Mutations in a minibinder against the Arsenophonus flagellar export chaperone FlgN

Target FlgN sequence: MTQETLQEILIEQLSQVETLNELLHIEYQLLNAGKVDLLRLNEVTEKKQYWLTALRHSEQKRITSSEQCGSAPPYQQDTTLATIWQKIEPQIKQLYQRNRQNGLILKQHMQLNQEQLGFLKKRHSPALYGEHGQTENIVASGYQVKI

Starting binder sequence: MNKEEKELVKAFLEAVKKGDDDGIEAFEKKAENIKNPSEYIAYFLKVILAGYNKESIEELIKELD

Folding the sequences together gives this model.
Amino acid sequence: MTQETLQEILIEQLSQVETLNELLHIEYQLLNAGKVDLLRLNEVTEKKQYWLTALRHSEQKRITSSEQCGSAPPYQQDTTLATIWQKIEPQIKQLYQRNRQNGLILKQHMQLNQEQLGFLKKRHSPALYGEHGQTENIVASGYQVKI
Amino acid sequence: MNKEEKELVKAFLEAVKKGDDDGIEAFEKKAENIKNPSEYIAYFLKVILAGYNKESIEELIKELD
């Protein structure tokens, strides 16, 4: 008895890309908030990594199952598979576009933070904000992004 | 994919490897007019799953040869 059909693999993959698209939307909202919630952003990043691993696995299963069936995207010879695949394609495109957009926003945040650190170094040299300002600088530079 | 479509995908992958945002956008616009989008949409997924790793992207480019 076959435990997982190509149809079941496609349904699984559709769910995974939909979940990743939702995570990227949440990430977008966090990156565009006035104050970036670093705890929530880290949680989203960890969830993204989990679901990307799951998607990588389902993609390998899809390729293997497709080869065994003599079938390939867009699966036009099977109306059921083709219908699922037509739902997956726009989700893949959206996933790619949202990931690019979020990466650009994050890059802008990193560039701005670097400029602010340079500005503070100039002012610190003559004013000795160092003892108290280090706490502020540590908080400002504590944001880490694992992309 | 025919020869023209392969060249478009190669250009896209080179743009991804270099971080060339203009080249990526140009491909995205041209891809909307390609006859069978499933083949190049798969490369969006491959790039995502490769994590934009330059060595992995280079391997994808070699596969198109």

Every structure and binding outcome here comes from computation, not from experimental measurement.

1. The first mutant makes Leu45→Val, Ile48→Val and Leu49→Tyr in binder helix 3. Both leucines touch target Leu55 and Glu59, and Ile48 touches target Leu95 and Tyr96. Is it predicted to be a stronger or weaker binder than the starting parent sequence? Result: Much weaker. No reliable pose emerges, so contacts cannot identify the cause.

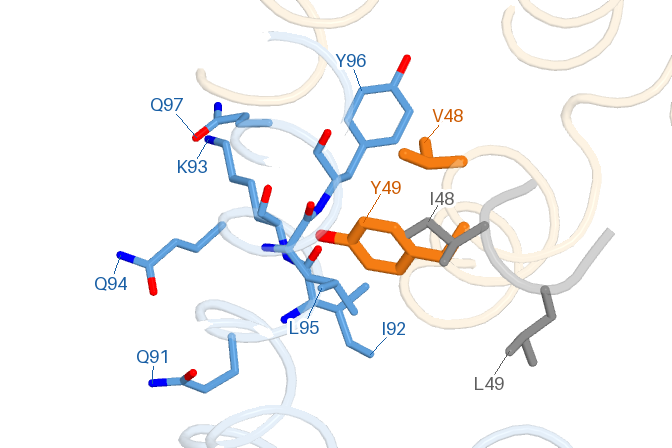
Leu49→Tyr and Ile48→Val overlaid on the parent pose near target Ile92, Leu95 and Tyr96, with old side chains gray, new ones orange and target residues blue. Here and below, any dashes link polar atoms that lie close in one sampled model; the text goes by what most predictions agree on, which may be fewer bonds.

2. Ser38→Ala and Leu45→Ile also alter helix 3. Ser38 hydrogen-bonds to target Trp85 and Glu89, while Leu45 rests against target Leu55, Glu59 and Ile92. Is this mutant predicted to bind more strongly? Result: No, far more weakly. Ala38 touches only target Pro73, and Ile45 misses Leu55. Losing the hydroxyl and branching closer to the backbone may both matter.

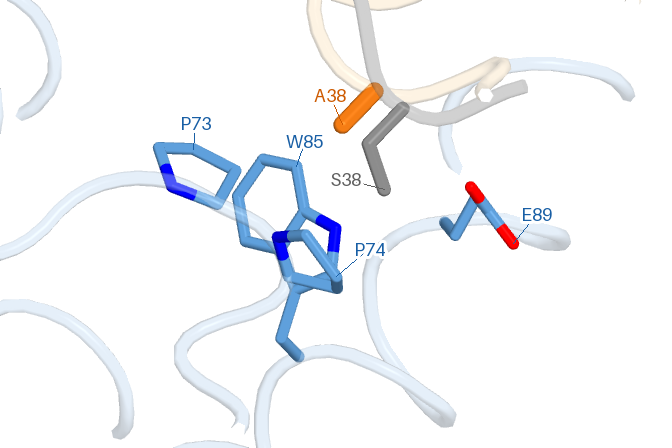
Ser38→Ala with target Pro73, Pro74, Trp85 and Glu89.

3. Ala31→Val changes a helix 2 residue without lasting target contact, and Phe44→Met replaces a helix 3 ring lying against target Lys93 and Tyr96. Would predicted binding differ? Result: Yes, it is stronger, and this becomes the parent sequence. Met44 keeps Tyr96, which binder Ile24 now also reaches, while Val31 stays unengaged. Flexible methionine may let the helices settle better, though neither mutation is tested alone.

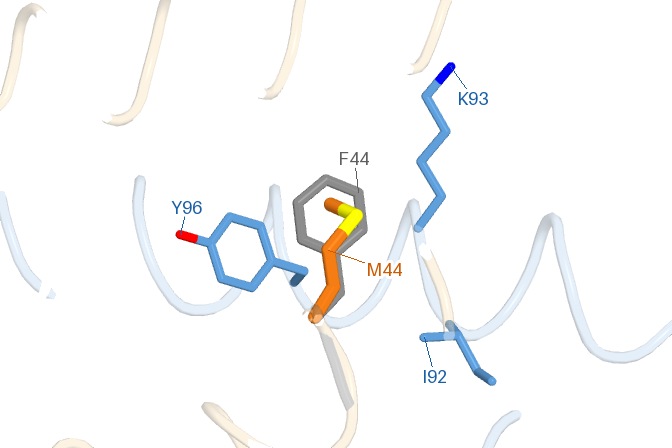
Phe44→Met with target Ile92, Lys93 and Tyr96.

4. Asp21→Gln, Glu32→Lys and Val47→Glu come together. In helix 2, Asp21 forms a salt bridge with target Arg100 and Glu32 grazes target Gln97; in helix 3, Val47 grazes target Tyr96. Would they be expected to raise or lower binding? Result: Lower it sharply, leaving no dependable pose. Lys32 might repel target Lys93, or Glu47 might disturb nonpolar packing.

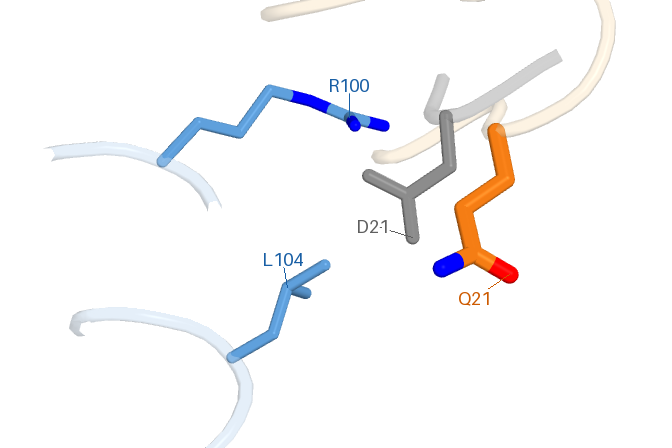
Asp21→Gln overlaid on the parent pose near target Arg100 and Leu104.

5. Asn36→His alters a loop residue brushing target Gln76, and Leu49→Tyr enlarges a side chain touching target Leu55, Arg56 and Glu59. What do they do to predicted binding? Result: They weaken it greatly. Tyr49 keeps all three partners, His36 remains peripheral, binder Ile48 gains target Leu52, and binder Ser38 loses target Pro74. These modest changes do not explain the drop.

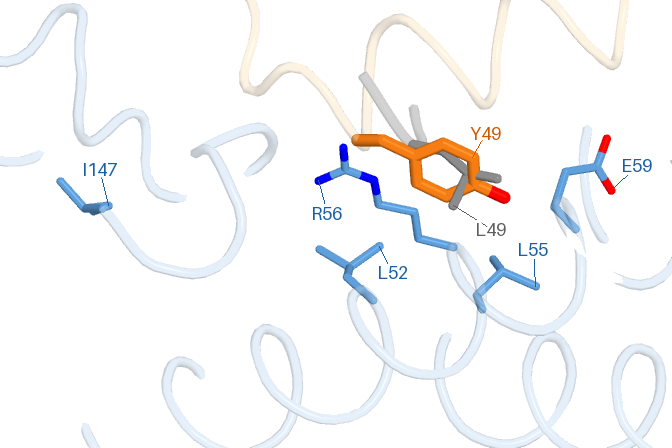
Leu49→Tyr with target Leu52, Leu55, Arg56 and Glu59.

6. Ile24→Met and Glu32→Asp lie in helix 2, where Ile24 touches target Tyr96 and Arg100 and Glu32 skims target Gln97. Would this mutant outcompete the parent sequence? Result: Yes, it is predicted to, and both mutations carry forward. In a shifted pose, the Met24 backbone hydrogen-bonds to Tyr96, Asp32 forms a salt bridge with target Lys93, and binder Glu28 bonds to Gln97. These links may outweigh contacts lost with target Trp85 and Leu55.

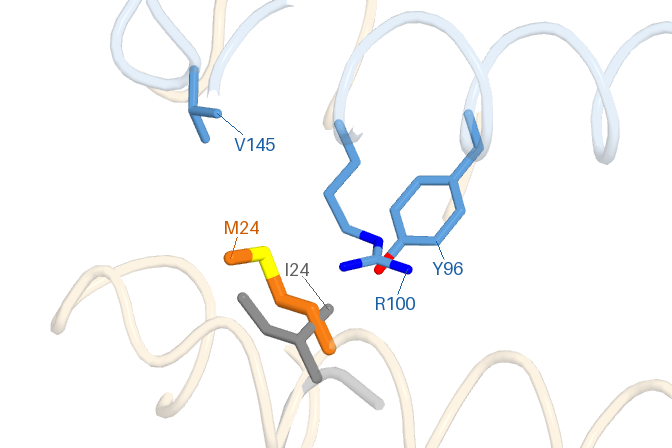
Ile24→Met with target Tyr96, Arg100 and Val145.

7. This mutant combines Met24→Phe, Ser38→Trp and Leu49→Arg. The old residues hydrogen-bond to target Tyr96, Glu89 and Arg56, respectively, Met24 and Leu49 through their backbones. Which better describes it, a stronger binder or a weaker one? Result: A far weaker one in the prediction, with no trustworthy pose. The rings may crowd the interface, and Arg49 may repel target Arg56.

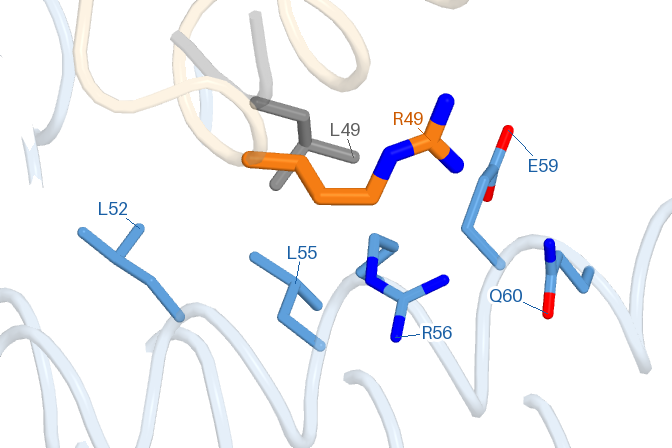
Leu49→Arg with target Leu55, Arg56 and Glu59.

8. Asp21→Glu and Asp32→Pro replace the salt-bridge partners of target Arg100 and Lys93, while Ile41→Leu alters helix 3 packing against target Glu89, Ile92 and Lys93. Is stronger binding predicted? Result: No, much weaker. Glu21 keeps its bridge, but the pose moves, Pro32 forms none, and Leu41 loses Ile92. Proline may also distort helix 2.

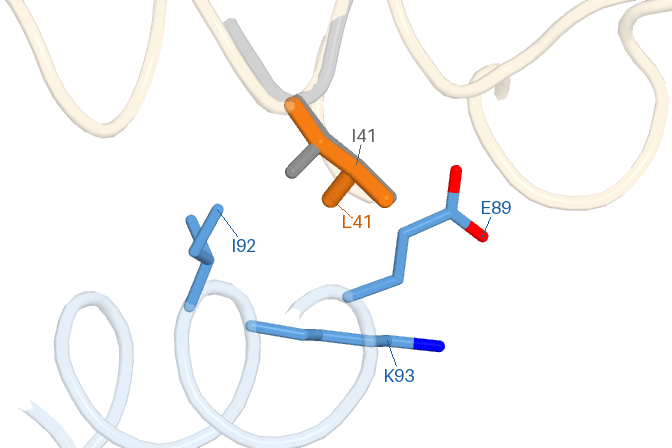
Ile41→Leu with target Glu89, Ile92 and Lys93.

9. Asp32→Ser replaces the acid paired with target Lys93, and Leu49→Tyr replaces the leucine against target Leu55, Arg56 and Glu59. Would this mutant bind any differently? Result: Yes, far more weakly, as modelled. Tyr49 hydrogen-bonds to the Leu55 backbone but loses Glu59, and the Lys93 bridge disappears. All three Tyr49 mutants fare badly, suggesting a poor fit, although each carries other mutations.

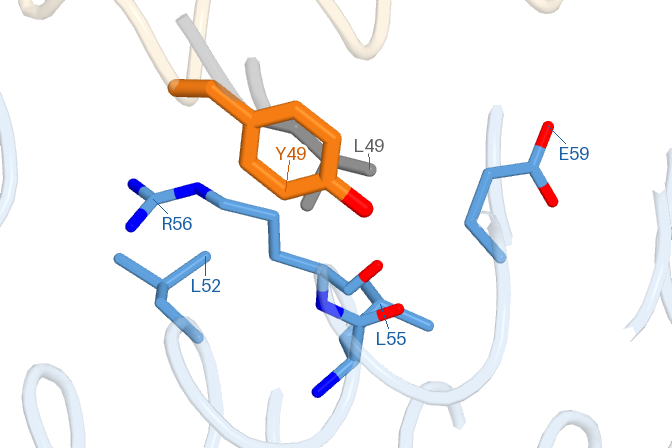
Leu49→Tyr beside target Leu52, Leu55, Arg56 and Glu59.

10. Phe12→Tyr in helix 1 accompanies Glu28→Gly in helix 2. Both old residues touch target Tyr96, and Glu28 also bonds to target Gln97 and Arg100. Is binding expected to rise or fall? Result: Fall steeply. The pose shifts, and Tyr12 packs against Tyr96 and Arg100, which Gly28 scarcely reaches. Glycine removes the acid's links and may loosen the helix.

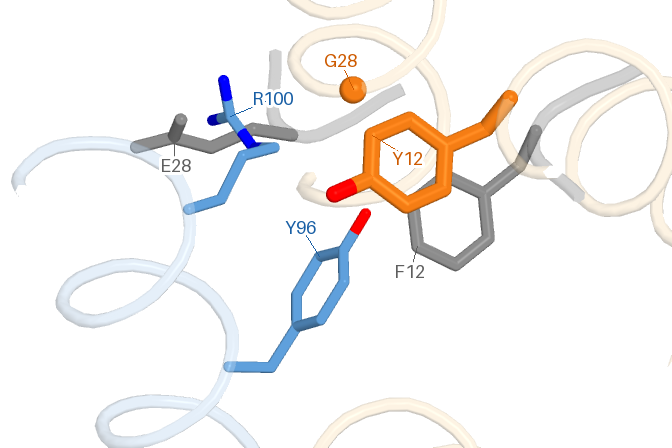
Glu28→Gly and Phe12→Tyr near target Tyr96 and Arg100, with the old binder overlaid on the new pose.

11. Asp21→Gln, Ile48→Val and Tyr52→Phe are combined. Asp21 pairs with target Arg100, Ile48 touches target Leu95 and Tyr96, and loop residue Tyr52 hydrogen-bonds to target Asn99. What happens to predicted binding? Result: It strengthens, giving a new parent sequence. Gln21 hydrogen-bonds to Arg100, Val48 keeps both partners, and Phe52 lies against Tyr96, Asn99 and Arg100, perhaps seating better without a hydroxyl. Gln21 and Val48, earlier part of weaker mutants, are evidently tolerated here.

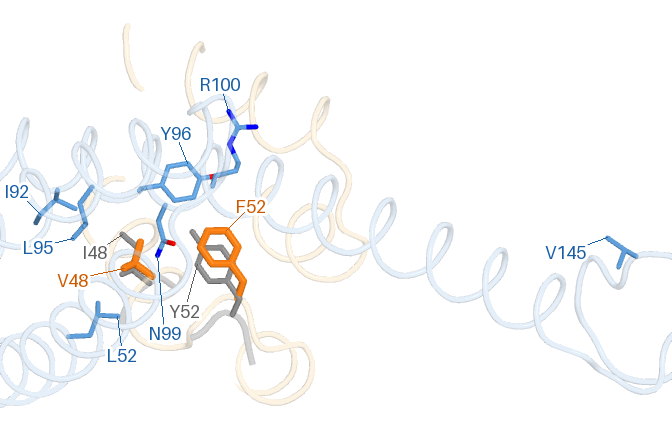
Tyr52→Phe and Ile48→Val with target Leu95, Tyr96, Asn99 and Arg100.

12. Lys18→Glu, Glu25→Asp and Ala42→Gln change one residue in each helix, none in consistent contact with the target. Would this mutant outcompete the parent sequence? Result: Yes, by prediction, and it becomes the parent sequence. Asp25 forms a salt bridge with target Arg100, while Gln42 hydrogen-bonds to target Arg62 and rests on target Pro73 and Trp85. Glu18 stays unengaged. The gain plausibly reflects a wider interface.

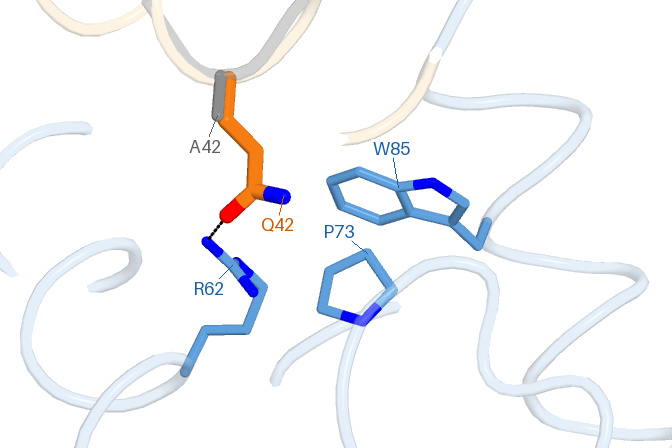
Ala42→Gln with target Arg62, Pro73 and Trp85.

13. Glu28→Asp shortens a side chain contacting target Tyr96, Gln97 and Arg100, and Leu49→Ala trims one covering target Leu55, Arg56 and Glu59. Is this a stronger or weaker predicted binder? Result: A weaker one. Asp28 keeps its polar links but loses Tyr96, and Ala49 retains only its backbone bond to Arg56. Lost packing is the likely cost.

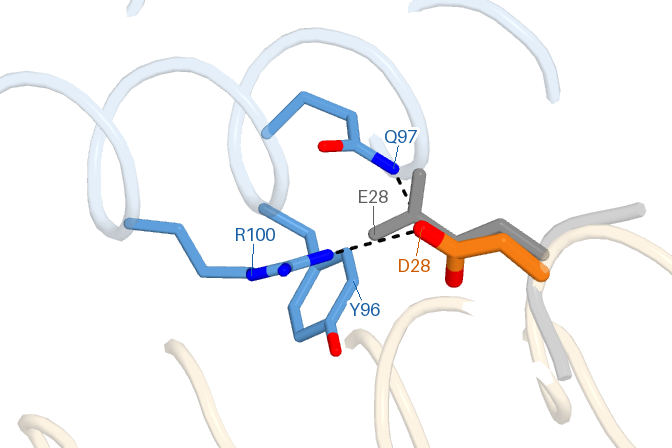
Glu28→Asp with target Tyr96, Gln97 and Arg100.

14. Phe12→Leu, Ile41→Lys and Phe52→Ser replace two rings touching target Tyr96 and an isoleucine touching target Glu89 and Ile92. Is the mutant predicted to bind more strongly? Result: No, far more weakly. Leu12 only grazes Tyr96, Lys41 keeps just Glu89, and Ser52 has no lasting partner. Too much nonpolar contact is probably gone.

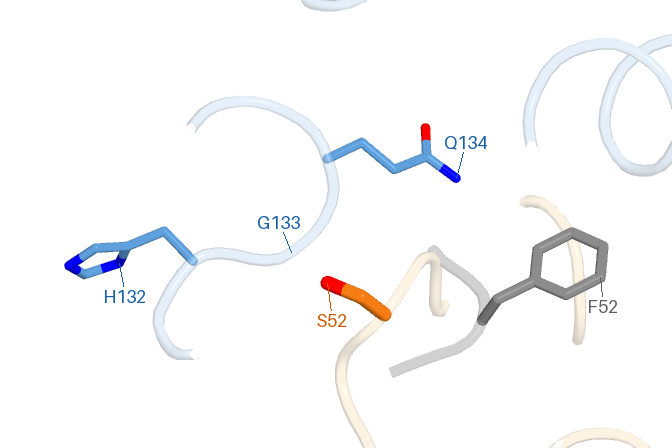
Phe52→Ser with target His132, Gly133 and Gln134, the old binder overlaid on the new pose.

15. Met24→Ser, Gln42→Ala and Leu45→Ser shrink three side chains. Met24 touches target Arg100, Gln42 bonds to target Arg62, and Leu45 covers target Leu55, Glu59 and Ile92. Would modelled binding change? Result: Yes, it is much weaker. The binder shifts, and all three new residues make little or no contact, probably being too short to fill the vacated space.

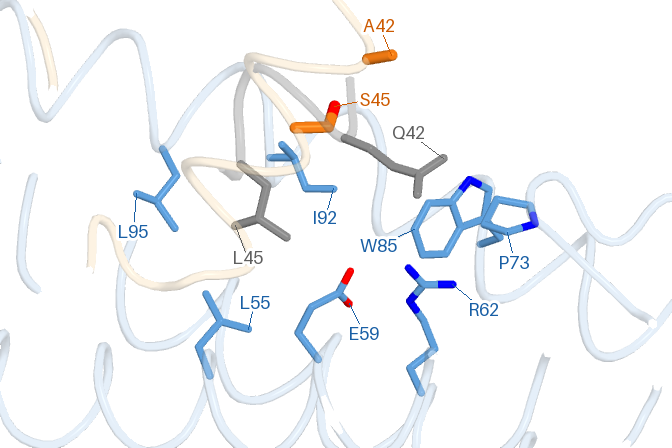
Leu45→Ser and Gln42→Ala with target Leu55, Glu59, Arg62, Trp85 and Ile92.

16. Leu49→Asp puts a charge where leucine meets target Leu55, Arg56 and Glu59, and Gly51→Met changes a loop residue skimming target Pro126 and Ala127. Are they expected to raise or lower binding? Result: Lower it. Asp49 trades its packing for a salt bridge with Arg56, Met51 makes only glancing contacts, and binder Phe52 leaves target Tyr96 and Arg100. The bridge apparently cannot repay these losses.

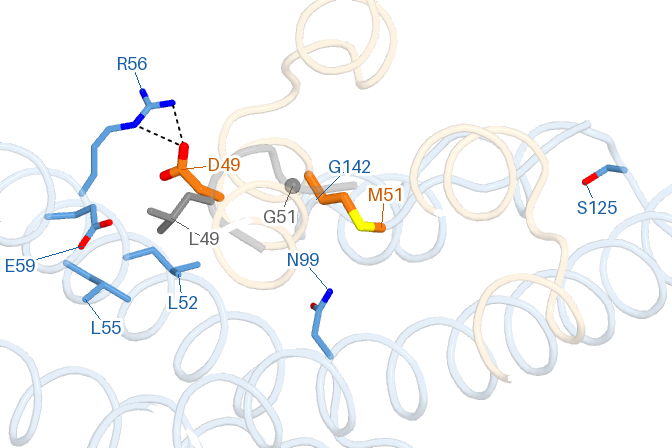
Gly51→Met and Leu49→Asp with target Leu55, Arg56, Glu59 and Asn99.

17. Phe12→Trp, Asn36→Asp and Met44→Glu come together. Phe12 touches target Tyr96, Met44 touches target Lys93 and Tyr96, and Asn36 has no regular partner. What do they do to predicted binding? Result: They weaken it. Trp12 adds a hydrogen bond to Tyr96, Glu44 keeps both contacts, and Asp36 brushes target Pro74. However, binder Glu28 loses Tyr96 and binder Asp32 loses its Lys93 bridge, perhaps because Glu44 disturbs the local charge balance.

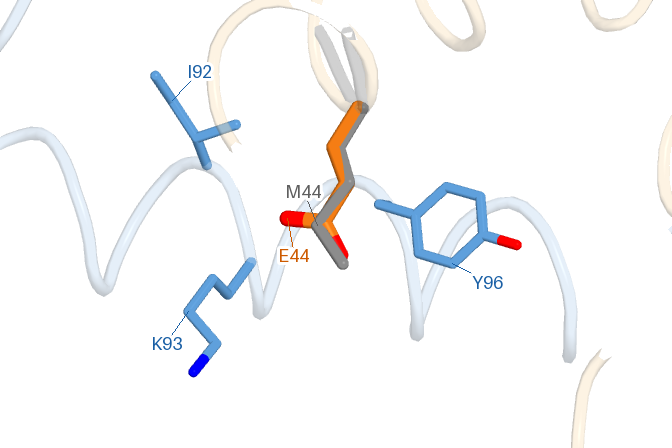
Met44→Glu with target Ile92, Lys93 and Tyr96.

The best design is mutant 12, which also inherits the mutations of mutants 3, 6 and 11 and is predicted to bind far more strongly than the start: MNKEEKELVKAFLEAVKEGDQDGMDAFEKKVDNIKNPSEYIQYMLKVVLAGFNKESIEELIKELD

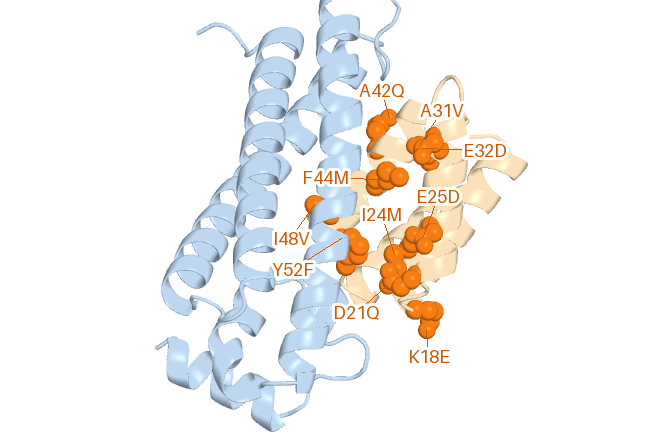
The final complex, with the target pale blue, the binder pale orange and side chains that differ from the start as orange spheres.

The predictions favor a nonpolar face on binder helix 3, with Ile41, Met44, Leu45, Val48 and Leu49 covering the surface around target Leu55, Ile92, Leu95 and Tyr96. Binder Phe12 and Phe52 add aromatic packing on that tyrosine. Around this core they favor polar partners: binder Gln21, Asp25 and Glu28 for target Arg100, with Met24 packed alongside; Asp32 for target Lys93; Ser38 for target Trp85 and Glu89; and Gln42 for target Arg62.

They disfavor mutants that replace binder Leu45, Leu49 or Ser38, put charges on the nonpolar face, shorten Glu28 or remove the acid at position 32. Because every mutant changes several residues, these preferences for individual positions remain inferences.